A nanobody against the CRISPR-associated endoribonuclease Cas2 2, one substitution at a time

The target is the CRISPR-associated endoribonuclease Cas2 2, and the binder is a nanobody.

Target sequence: MVRLVITYDIRKDKIRNKLFRLLERYGAWKQYSVFELEINPVHKVELFHSIADLIEDTDRVRIYDLCERCQGKITELGEVSPDKMQVVI
Starting nanobody, numbered sequentially from its first residue: QVQLVESGGGLVQPGGSLRLSCAASGFTLSSYRTAWFRQAPGKEREGVSWLLKPGGWTTYVDSVKDRFTISRHNANNTVYLQMNMLKPEDTAIYYCAAVPRSVTSPYAPAYQYWGQGTQVTVSS

Folding the sequences together gives this model.
């Protein structure tokens, strides 16, 4: 299993909403345009294919693999984000 | 008729490099998603590297990321797989495959066109 932080900047509302619903199936919404998810490597490739199919060339999606050590160093300030992580097998 | 032909396989020492080629005829590769798959003895065929869009959006399984690079040359309708820092566990028959861009599945059963395969053996 790997842990991903997915951030995005999507120009069209329709595409942004579709991406939101796709990511909701895999992980937890943390804040506007930010999801965290835990996924196995095979489903990671499938997710990347699905994202590529949705977005346009002018859209931006950045995906960070979080190492286990780095996961313990996350700090939240202000309102605490929802903790609703799904394990995708 | 649609045809994919791989070349560039062979025997190489651990740490070495190979460049595989996949020449396409009968269709324009830019209209398709292309990928490299491999099959080791006694194992199922697995995807290794995908070219997701004509503009060079690429993805890889984690085990080959940063060692393998997929690319496409539109002028000669050819897809390449540059394989660096090869390991014995990379030993397999490597296949080039293509599927219409509307198909999003990364798995072998979804791929419509296949080459014959080229053997890569990493051994000292």
């Amino acid at each position: 299993m790997v842990r991903l932080v997915i951030t995005y900047d999507i120009r069209k509302d329709k595409i942004r909403n579709k991406l939101f619903r796709l990511l909701e199936r895999y992980g937890a919404w943390k804040q506007y345009s930010v999801f965290e998810l835990e996924i196995n490597p095979v489903h990671k490739v499938e997710l990347f294919h699905s994202i590529a199919d949705l977005i346009e060339d002018t859209d931006r999606v950045r995906i960070y693999d979080l190492c286990e050590r780095c996961q313990g160093k996350i700090t939240e300030l202000g309102e605490v984000s929802p903790d609703k992580m799904q394990v995708v097998i | 008729q649609v045809q994919l032909v791989e070349s560039g396989g062979g025997l190489v020492q651990p740490g070495g490099s190979l460049r595989l080629s996949c020449a396409a005829s009968g269709f324009t590769l830019s209209s398709y998603r292309t990928a490299w798959f491999r099959q080791a003895p006694g194992k199922e065929r697995e995807g290794v590297s995908w070219l997701l869009k004509p503009g060079g959006w690429t993805t890889y399984v984690d085990s080959v990321k940063d060692r393998f690079t997929i690319s496409r040359h539109n002028a000669n309708n050819t897809v390449y797989l540059q394989m660096n820092m090869l390991k014995p566990e990379d030993t397999a028959i490597y296949y080039c495959a293509a599927v219409p861009r509307s198909v999003t599945s990364p798995y072998a059963p979804a791929y419509q066109y296949w080459g014959q395969g080229t053997q890569v053996t990493v051994s000292s």

The structures are computed, and so is every effect below, inferred from how a structure prediction model scores the interface before and after each change; nothing here was measured.

1. The first step makes L52F + Y107F in the starting nanobody. Predicted engagement of the target by the L52F + Y107F variant wanes, so the starting design remains the parent. In the parent, L52 in CDR2 rests against H49 and A52 of the target, while Y107 in CDR3 touches the target's V42 and hydrogen-bonds to its E46. F107 has no hydroxyl, so losing that hydrogen bond may contribute. The model gives no reliable placement for either new side chain, and the two effects can't be separated.

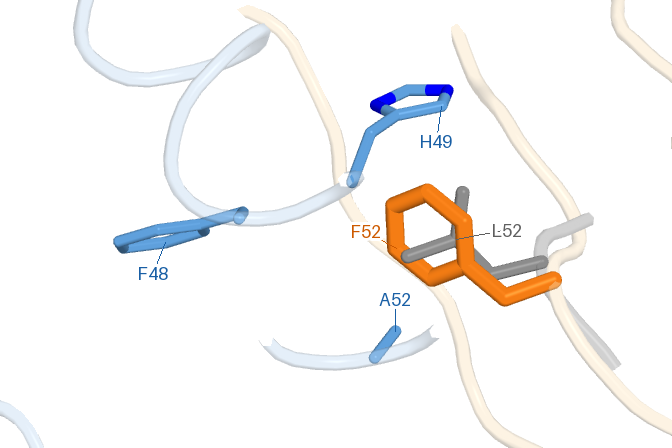
Close-up of L52F, with the old side chain gray, the new one orange and the target's F48, H49 and A52 blue. These views use one predicted model apiece and draw its polar contacts as dashes; only those that persist from model to model count as bonds in the text.

2. The next step is T59V, near the end of CDR2. The binding outlook for T59V is likely positive, a plain predicted gain, and V59 enters the parent. T59 makes only marginal contact with the target's F48 and H49; V59 packs against both. Valine is close to threonine in size but swaps a hydroxyl for a methyl, which plausibly suits the greasy face of F48 better.

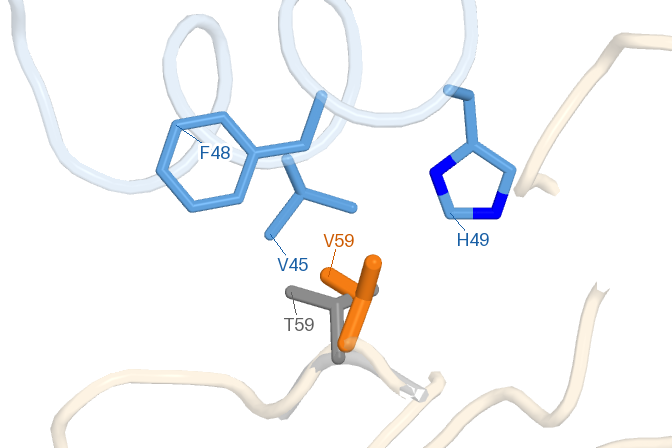
Close-up of T59V, showing the target's V45, F48 and H49.

3. This step pairs K53I in CDR2 with P106V in CDR3. K53I + P106V is probably a much worse binder by prediction, and the parent stands. K53 hydrogen-bonds to the backbone of the target's A52 and I55, and P106 packs on its V45, E46 and H49. Isoleucine can't form the side-chain hydrogen bonds that lysine does, a likely part of the loss. How much P106V adds is unknown, since the new interface isn't modelled with confidence.

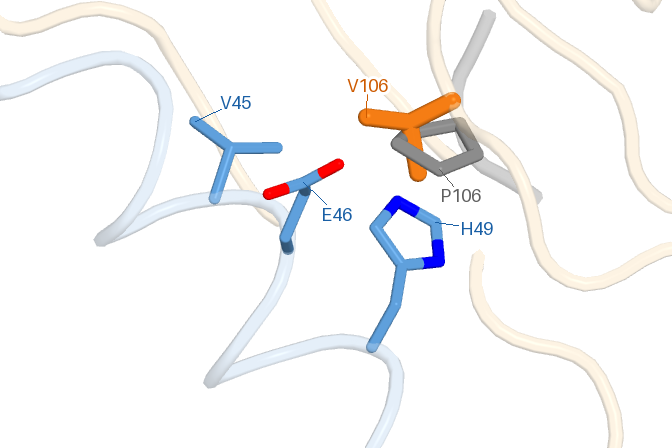
Close-up of P106V, showing the target's V45, E46 and H49.

4. Here V59P in CDR2 is combined with P106L in CDR3. The sequence containing V59P + P106L is predicted to bind the target far more loosely, so both parent residues stay. V59 packs on the target's F48 and H49, and P106 on V45, E46 and H49. Proline restricts the backbone where it is introduced, and leucine removes that restriction where proline was, so either loop may have been disturbed. The model doesn't settle where the new side chains go, and the pair can't be divided.

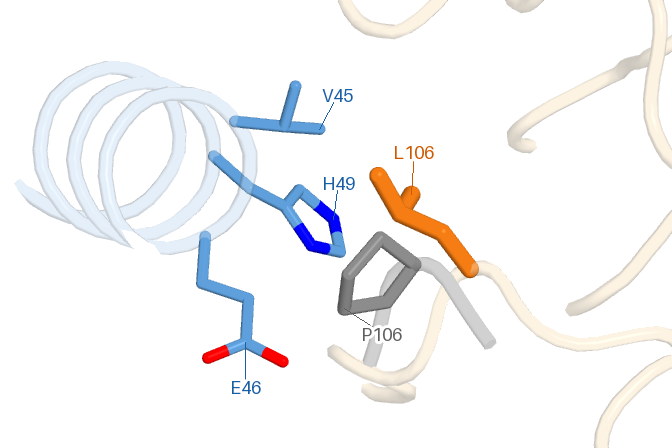
Close-up of P106L, showing the target's V45, E46 and H49.

5. W50I, at the start of CDR2, is tried together with Y107N in CDR3. Predicted engagement of the target by the W50I + Y107N variant wanes severely, and the parent is kept. W50 lays a broad aromatic side chain on the target's V45 and H49. Isoleucine is hydrophobic too, but smaller and not aromatic, so it probably covers less of that surface. Y107N also removes the tyrosine that reaches the target's V42 and E46; its share of the damage is unclear, as the modelled contacts are not dependable.

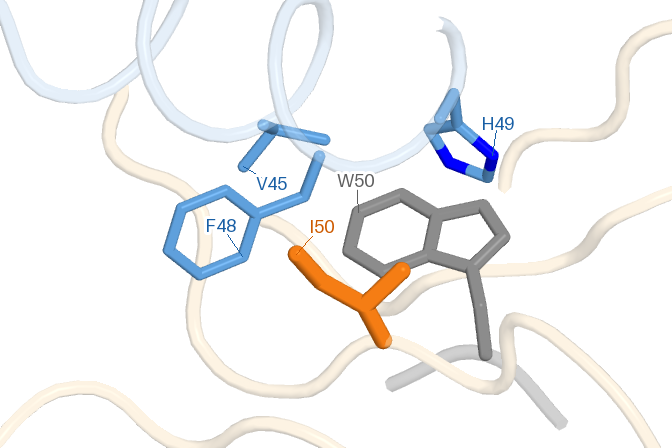
Close-up of W50I, showing the target's V45, F48 and H49.

6. W57N is a single substitution in CDR2. Its binding outlook is likely negative, by a plain margin, and W57 stays in the parent. The tryptophan packs on the target's A52 and I55. N57 still touches A52 and gains a hydrogen bond to that residue's backbone, but contact with I55 disappears, as does the packing of the binder's T104 on the target's D53. One polar contact probably doesn't repay the lost hydrophobic surface.

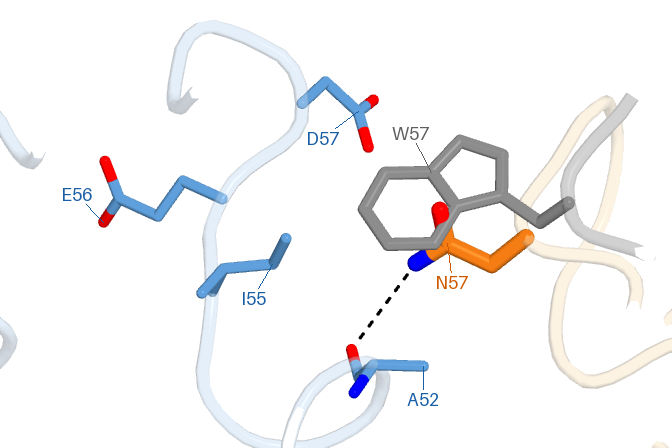
Close-up of W57N, showing the target's A52, I55, E56 and D57.

7. L52Q in CDR2 is joined by T104S in CDR3. L52Q + T104S is probably a far worse binder in the model's view, and the parent is unchanged. L52 packs on the target's H49, and T104 on its D53. Glutamine puts a polar amide where leucine offers a hydrophobic side chain, which may be costly to bury. Serine lacks threonine's methyl, a smaller change, but nothing here isolates its effect, and the new contacts can't be read reliably.

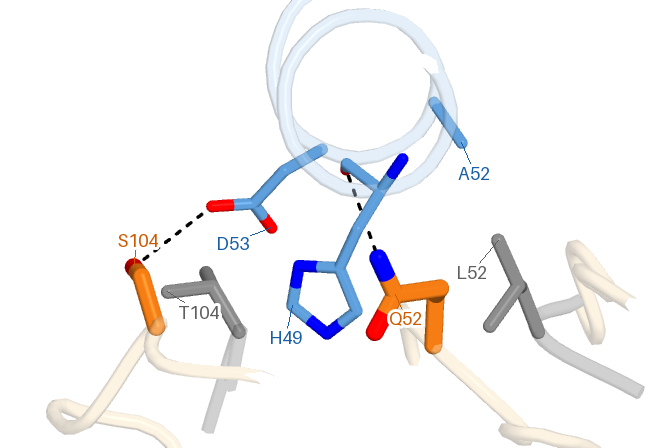
Close-up of L52Q and T104S, showing the target's H49, A52 and D53.

8. L52Q appears again, now with Y107K in CDR3. The sequence containing L52Q + Y107K is predicted to bind the target much more loosely, and the parent holds. L52 again gives up its packing on the target's H49, and Y107 its contact with V42 and its hydrogen bond to E46. A lysine near E46 might look attractive on charge alone, yet the pair fails in prediction. Without a trustworthy model of the new interface, the contacts don't say which change matters more.

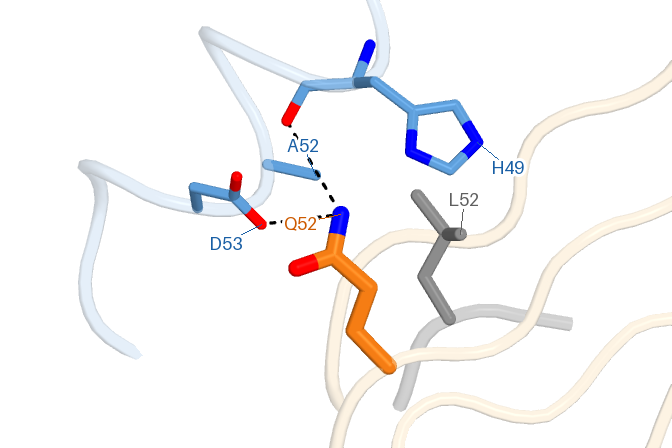
Close-up of L52Q, showing the target's H49, A52 and D53.

9. This step makes K53R in CDR2 and Y107H in CDR3. Predicted engagement of the target by the K53R + Y107H variant intensifies plainly, and both residues join V59 in the parent. R53 keeps the hydrogen bonds to the backbone of the target's A52 and I55 and adds a salt bridge with its D57. H107 keeps the hydrogen bond to E46 and packs on it, while giving up V42. The added salt bridge is a reasonable explanation, though K53 also forms one in the starting model, and the two substitutions are not tested apart.

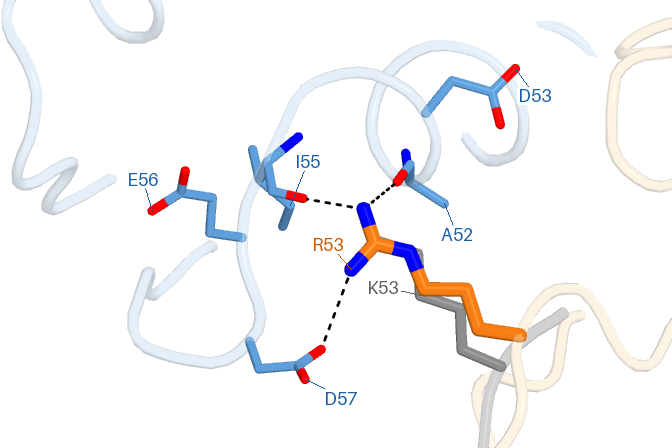
Close-up of K53R, showing the target's A52, D53, I55, E56 and D57.

10. L52D and V59I, both in CDR2, are made together. The binding outlook for L52D + V59I is likely very negative, so neither is adopted. D52 only grazes the target's A52 and loses H49, and the whole binder shifts. I59 then reaches the target's P41, K44, V45 and F48, but W50 leaves H49 and R53 drops its hydrogen bonds to the backbone of A52 and I55. New contacts from R33 to H49 and from W57 to V45 don't compensate. A charged aspartate in place of a hydrophobic leucine is the likelier culprit, though the pair doesn't prove it.

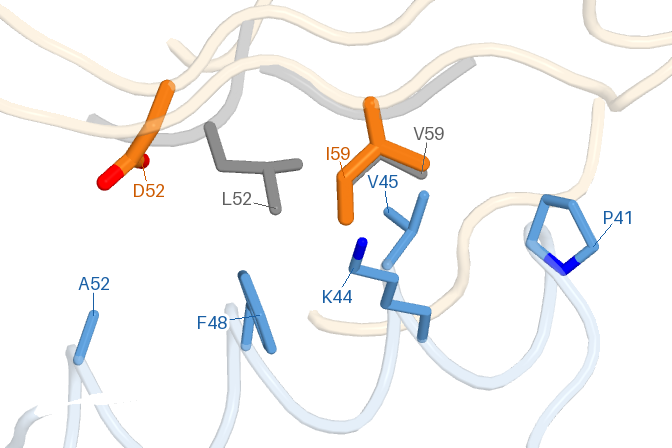
Close-up of V59I and L52D, with the old binder laid onto the new pose and the target's P41, K44, V45, F48 and A52 shown.

11. W50F swaps one aromatic residue for another in CDR2. W50F is probably a worse binder, by a plain predicted margin, and W50 stays in the parent. F50 packs on the same two target residues as W50 did, V45 and H49, so the list of contacts doesn't explain the drop. Phenylalanine is smaller than tryptophan, and may simply cover less of them.

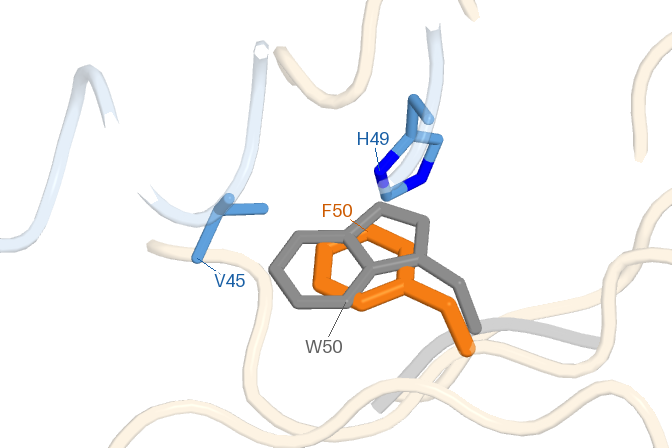
Close-up of W50F, showing the target's V45 and H49.

12. R53H and W57N are combined in CDR2. The sequence containing R53H + W57N is predicted to bind the target more loosely, and the parent is retained. H53 finds no stable partner on the target, so the hydrogen bonds to the backbone of A52 and I55 and the salt bridge with D57 all go. N57 repeats its earlier behaviour: it holds A52, including a hydrogen bond to the backbone, but loses I55, E56 and D57, and T104 again leaves D53. Histidine is shorter than arginine and mostly uncharged at neutral pH, which fits the loss of the salt bridge.

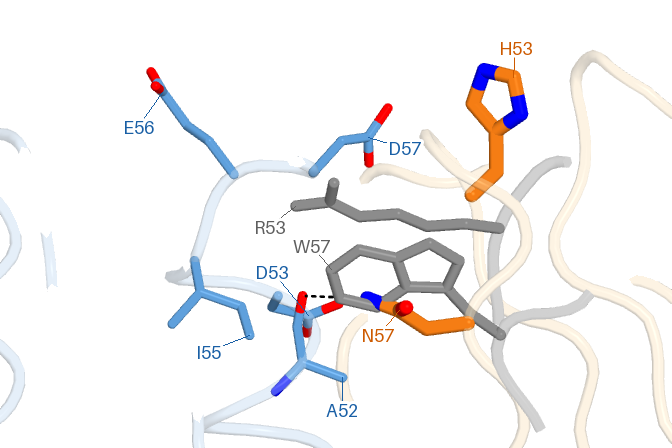
Close-up of W57N and R53H, showing the target's A52, D53, I55, E56 and D57.

13. W50Q tests a polar side chain at the same CDR2 position as step 11. Predicted engagement of the target by the W50Q variant wanes drastically, and the parent keeps W50. The tryptophan's packing on the target's V45 and H49 has no dependable replacement in the model. Glutamine is neither aromatic nor hydrophobic, so it is probably a poor match for this patch.

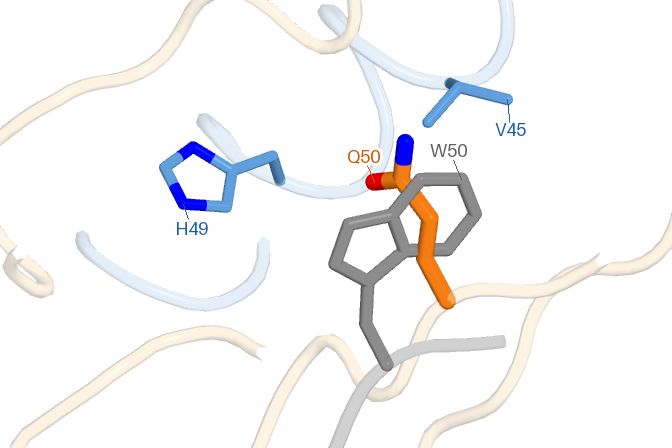
Close-up of W50Q, showing the target's V45 and H49.

14. R33Y changes the CDR1 residue that faces the target's D53. The binding outlook for R33Y is likely strongly negative, and R33 remains in the parent. R33 forms a salt bridge with D53; Y33 keeps only a hydrogen bond to it. Nearby, W57 picks up the target's I51, and V59 trades H49 for V45. Tyrosine carries no positive charge to pair with the aspartate, which is the simplest explanation.

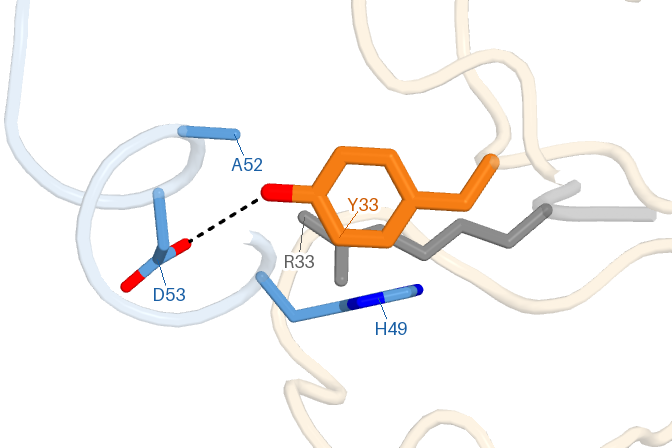
Close-up of R33Y, showing the target's H49, A52 and D53.

15. R33K in CDR1 is paired with V59I in CDR2. R33K + V59I is probably a much better binder by prediction, and both residues enter the parent. K33 preserves the salt bridge with the target's D53, and I59 packs on F48 and H49 just as V59 did. The contacts are therefore the same in kind, and don't account for so large a gain. Isoleucine's extra methylene may fill the space beside F48 more fully, but the credit can't be assigned to either change.

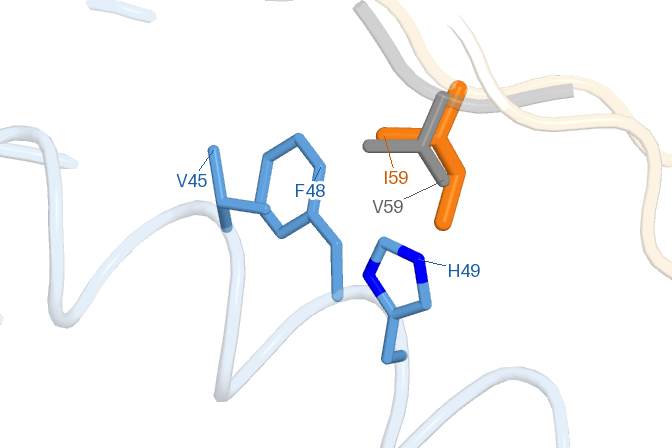
Close-up of V59I, showing the target's V45, F48 and H49.

16. L52H is a single substitution in CDR2. The sequence containing L52H is predicted to bind the target more loosely, and L52 stays in the parent. H52 packs on the target's H49 and A52 and even hydrogen-bonds to its D53. Meanwhile the binder's T104 loses its packing on H49 and D53 and its own hydrogen bond to D53. The new polar contact seems to come at the expense of an existing one.

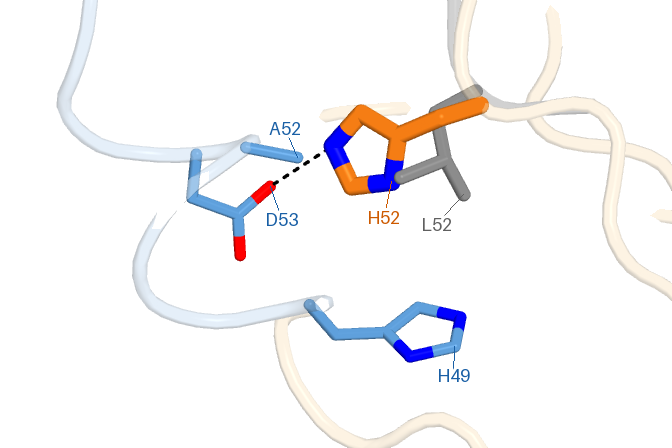
Close-up of L52H, showing the target's H49, A52 and D53.

17. W57V and I59F alter two CDR2 residues together. Predicted engagement of the target by the W57V + I59F variant wanes sharply, and the parent is kept. W57 packs on the target's A52, I55, E56 and D57 and hydrogen-bonds to D57; V57 merely brushes A52. F59 holds F48 but not H49, and T104 loses its packing on H49 and D53. Valine is far too small to span what tryptophan covers, a probable major cause, though I59F may contribute.

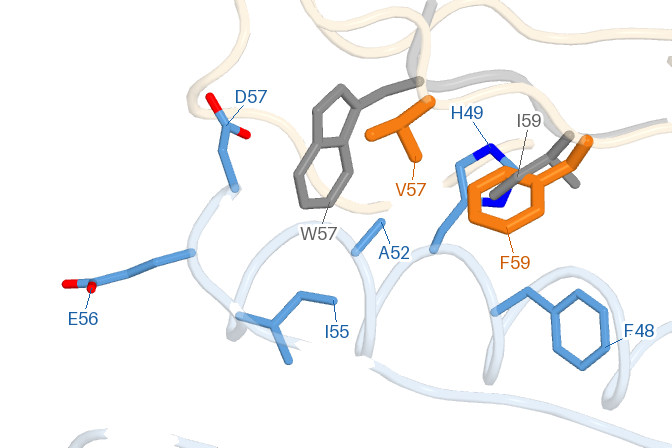
Close-up of W57V and I59F, showing the target's F48, H49, A52, I55, E56 and D57.

The best design is the parent set at step 15. It differs from the starting nanobody by R33K + K53R + T59I + Y107H and is predicted to bind far more strongly.

Best design: QVQLVESGGGLVQPGGSLRLSCAASGFTLSSYKTAWFRQAPGKEREGVSWLLRPGGWTIYVDSVKDRFTISRHNANNTVYLQMNMLKPEDTAIYYCAAVPRSVTSPHAPAYQYWGQGTQVTVSS

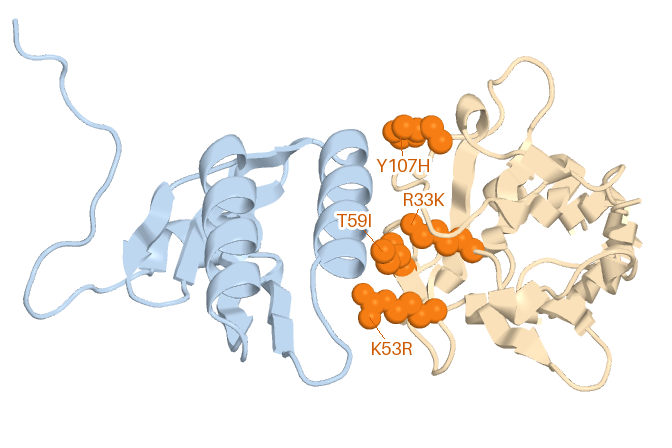
The whole final complex, with the target pale blue, the binder pale orange and the side chains that differ from the start as orange spheres.

What this target wants from a binder, as far as the predictions show, is a hydrophobic CDR2 surface flanked by well-placed positive charge. Position 50 favors tryptophan over the target's V45 and H49: phenylalanine is worse even with the same contacts, and glutamine much worse. Position 57 also favors tryptophan, which spans A52 to D57; asparagine keeps only part of that reach. Position 52 favors leucine against H49. Histidine alone is worse there, and phenylalanine, glutamine and aspartate appear only in losing pairs.

Position 59 favors a branched hydrophobic side chain against F48 and H49. Valine improves on threonine by itself, and isoleucine belongs to the best design, although it can't rescue L52D. Proline and phenylalanine look unpromising there, each seen only in a pair.

For charge, position 33 should be positive to meet D53: arginine and lysine both form the salt bridge, and tyrosine is much worse. Position 53 favors a long, positive side chain that reaches the backbone of A52 and I55 and, as arginine, D57. In CDR3, P106 is best left alone, with the caution that valine and leucine were tried only alongside other changes. Position 107 seems to benefit from a hydrogen bond to E46, which both tyrosine and histidine provide. The predictions advise against giving up broad hydrophobic contact for a single new polar one, and against changes that pull T104 away from D53.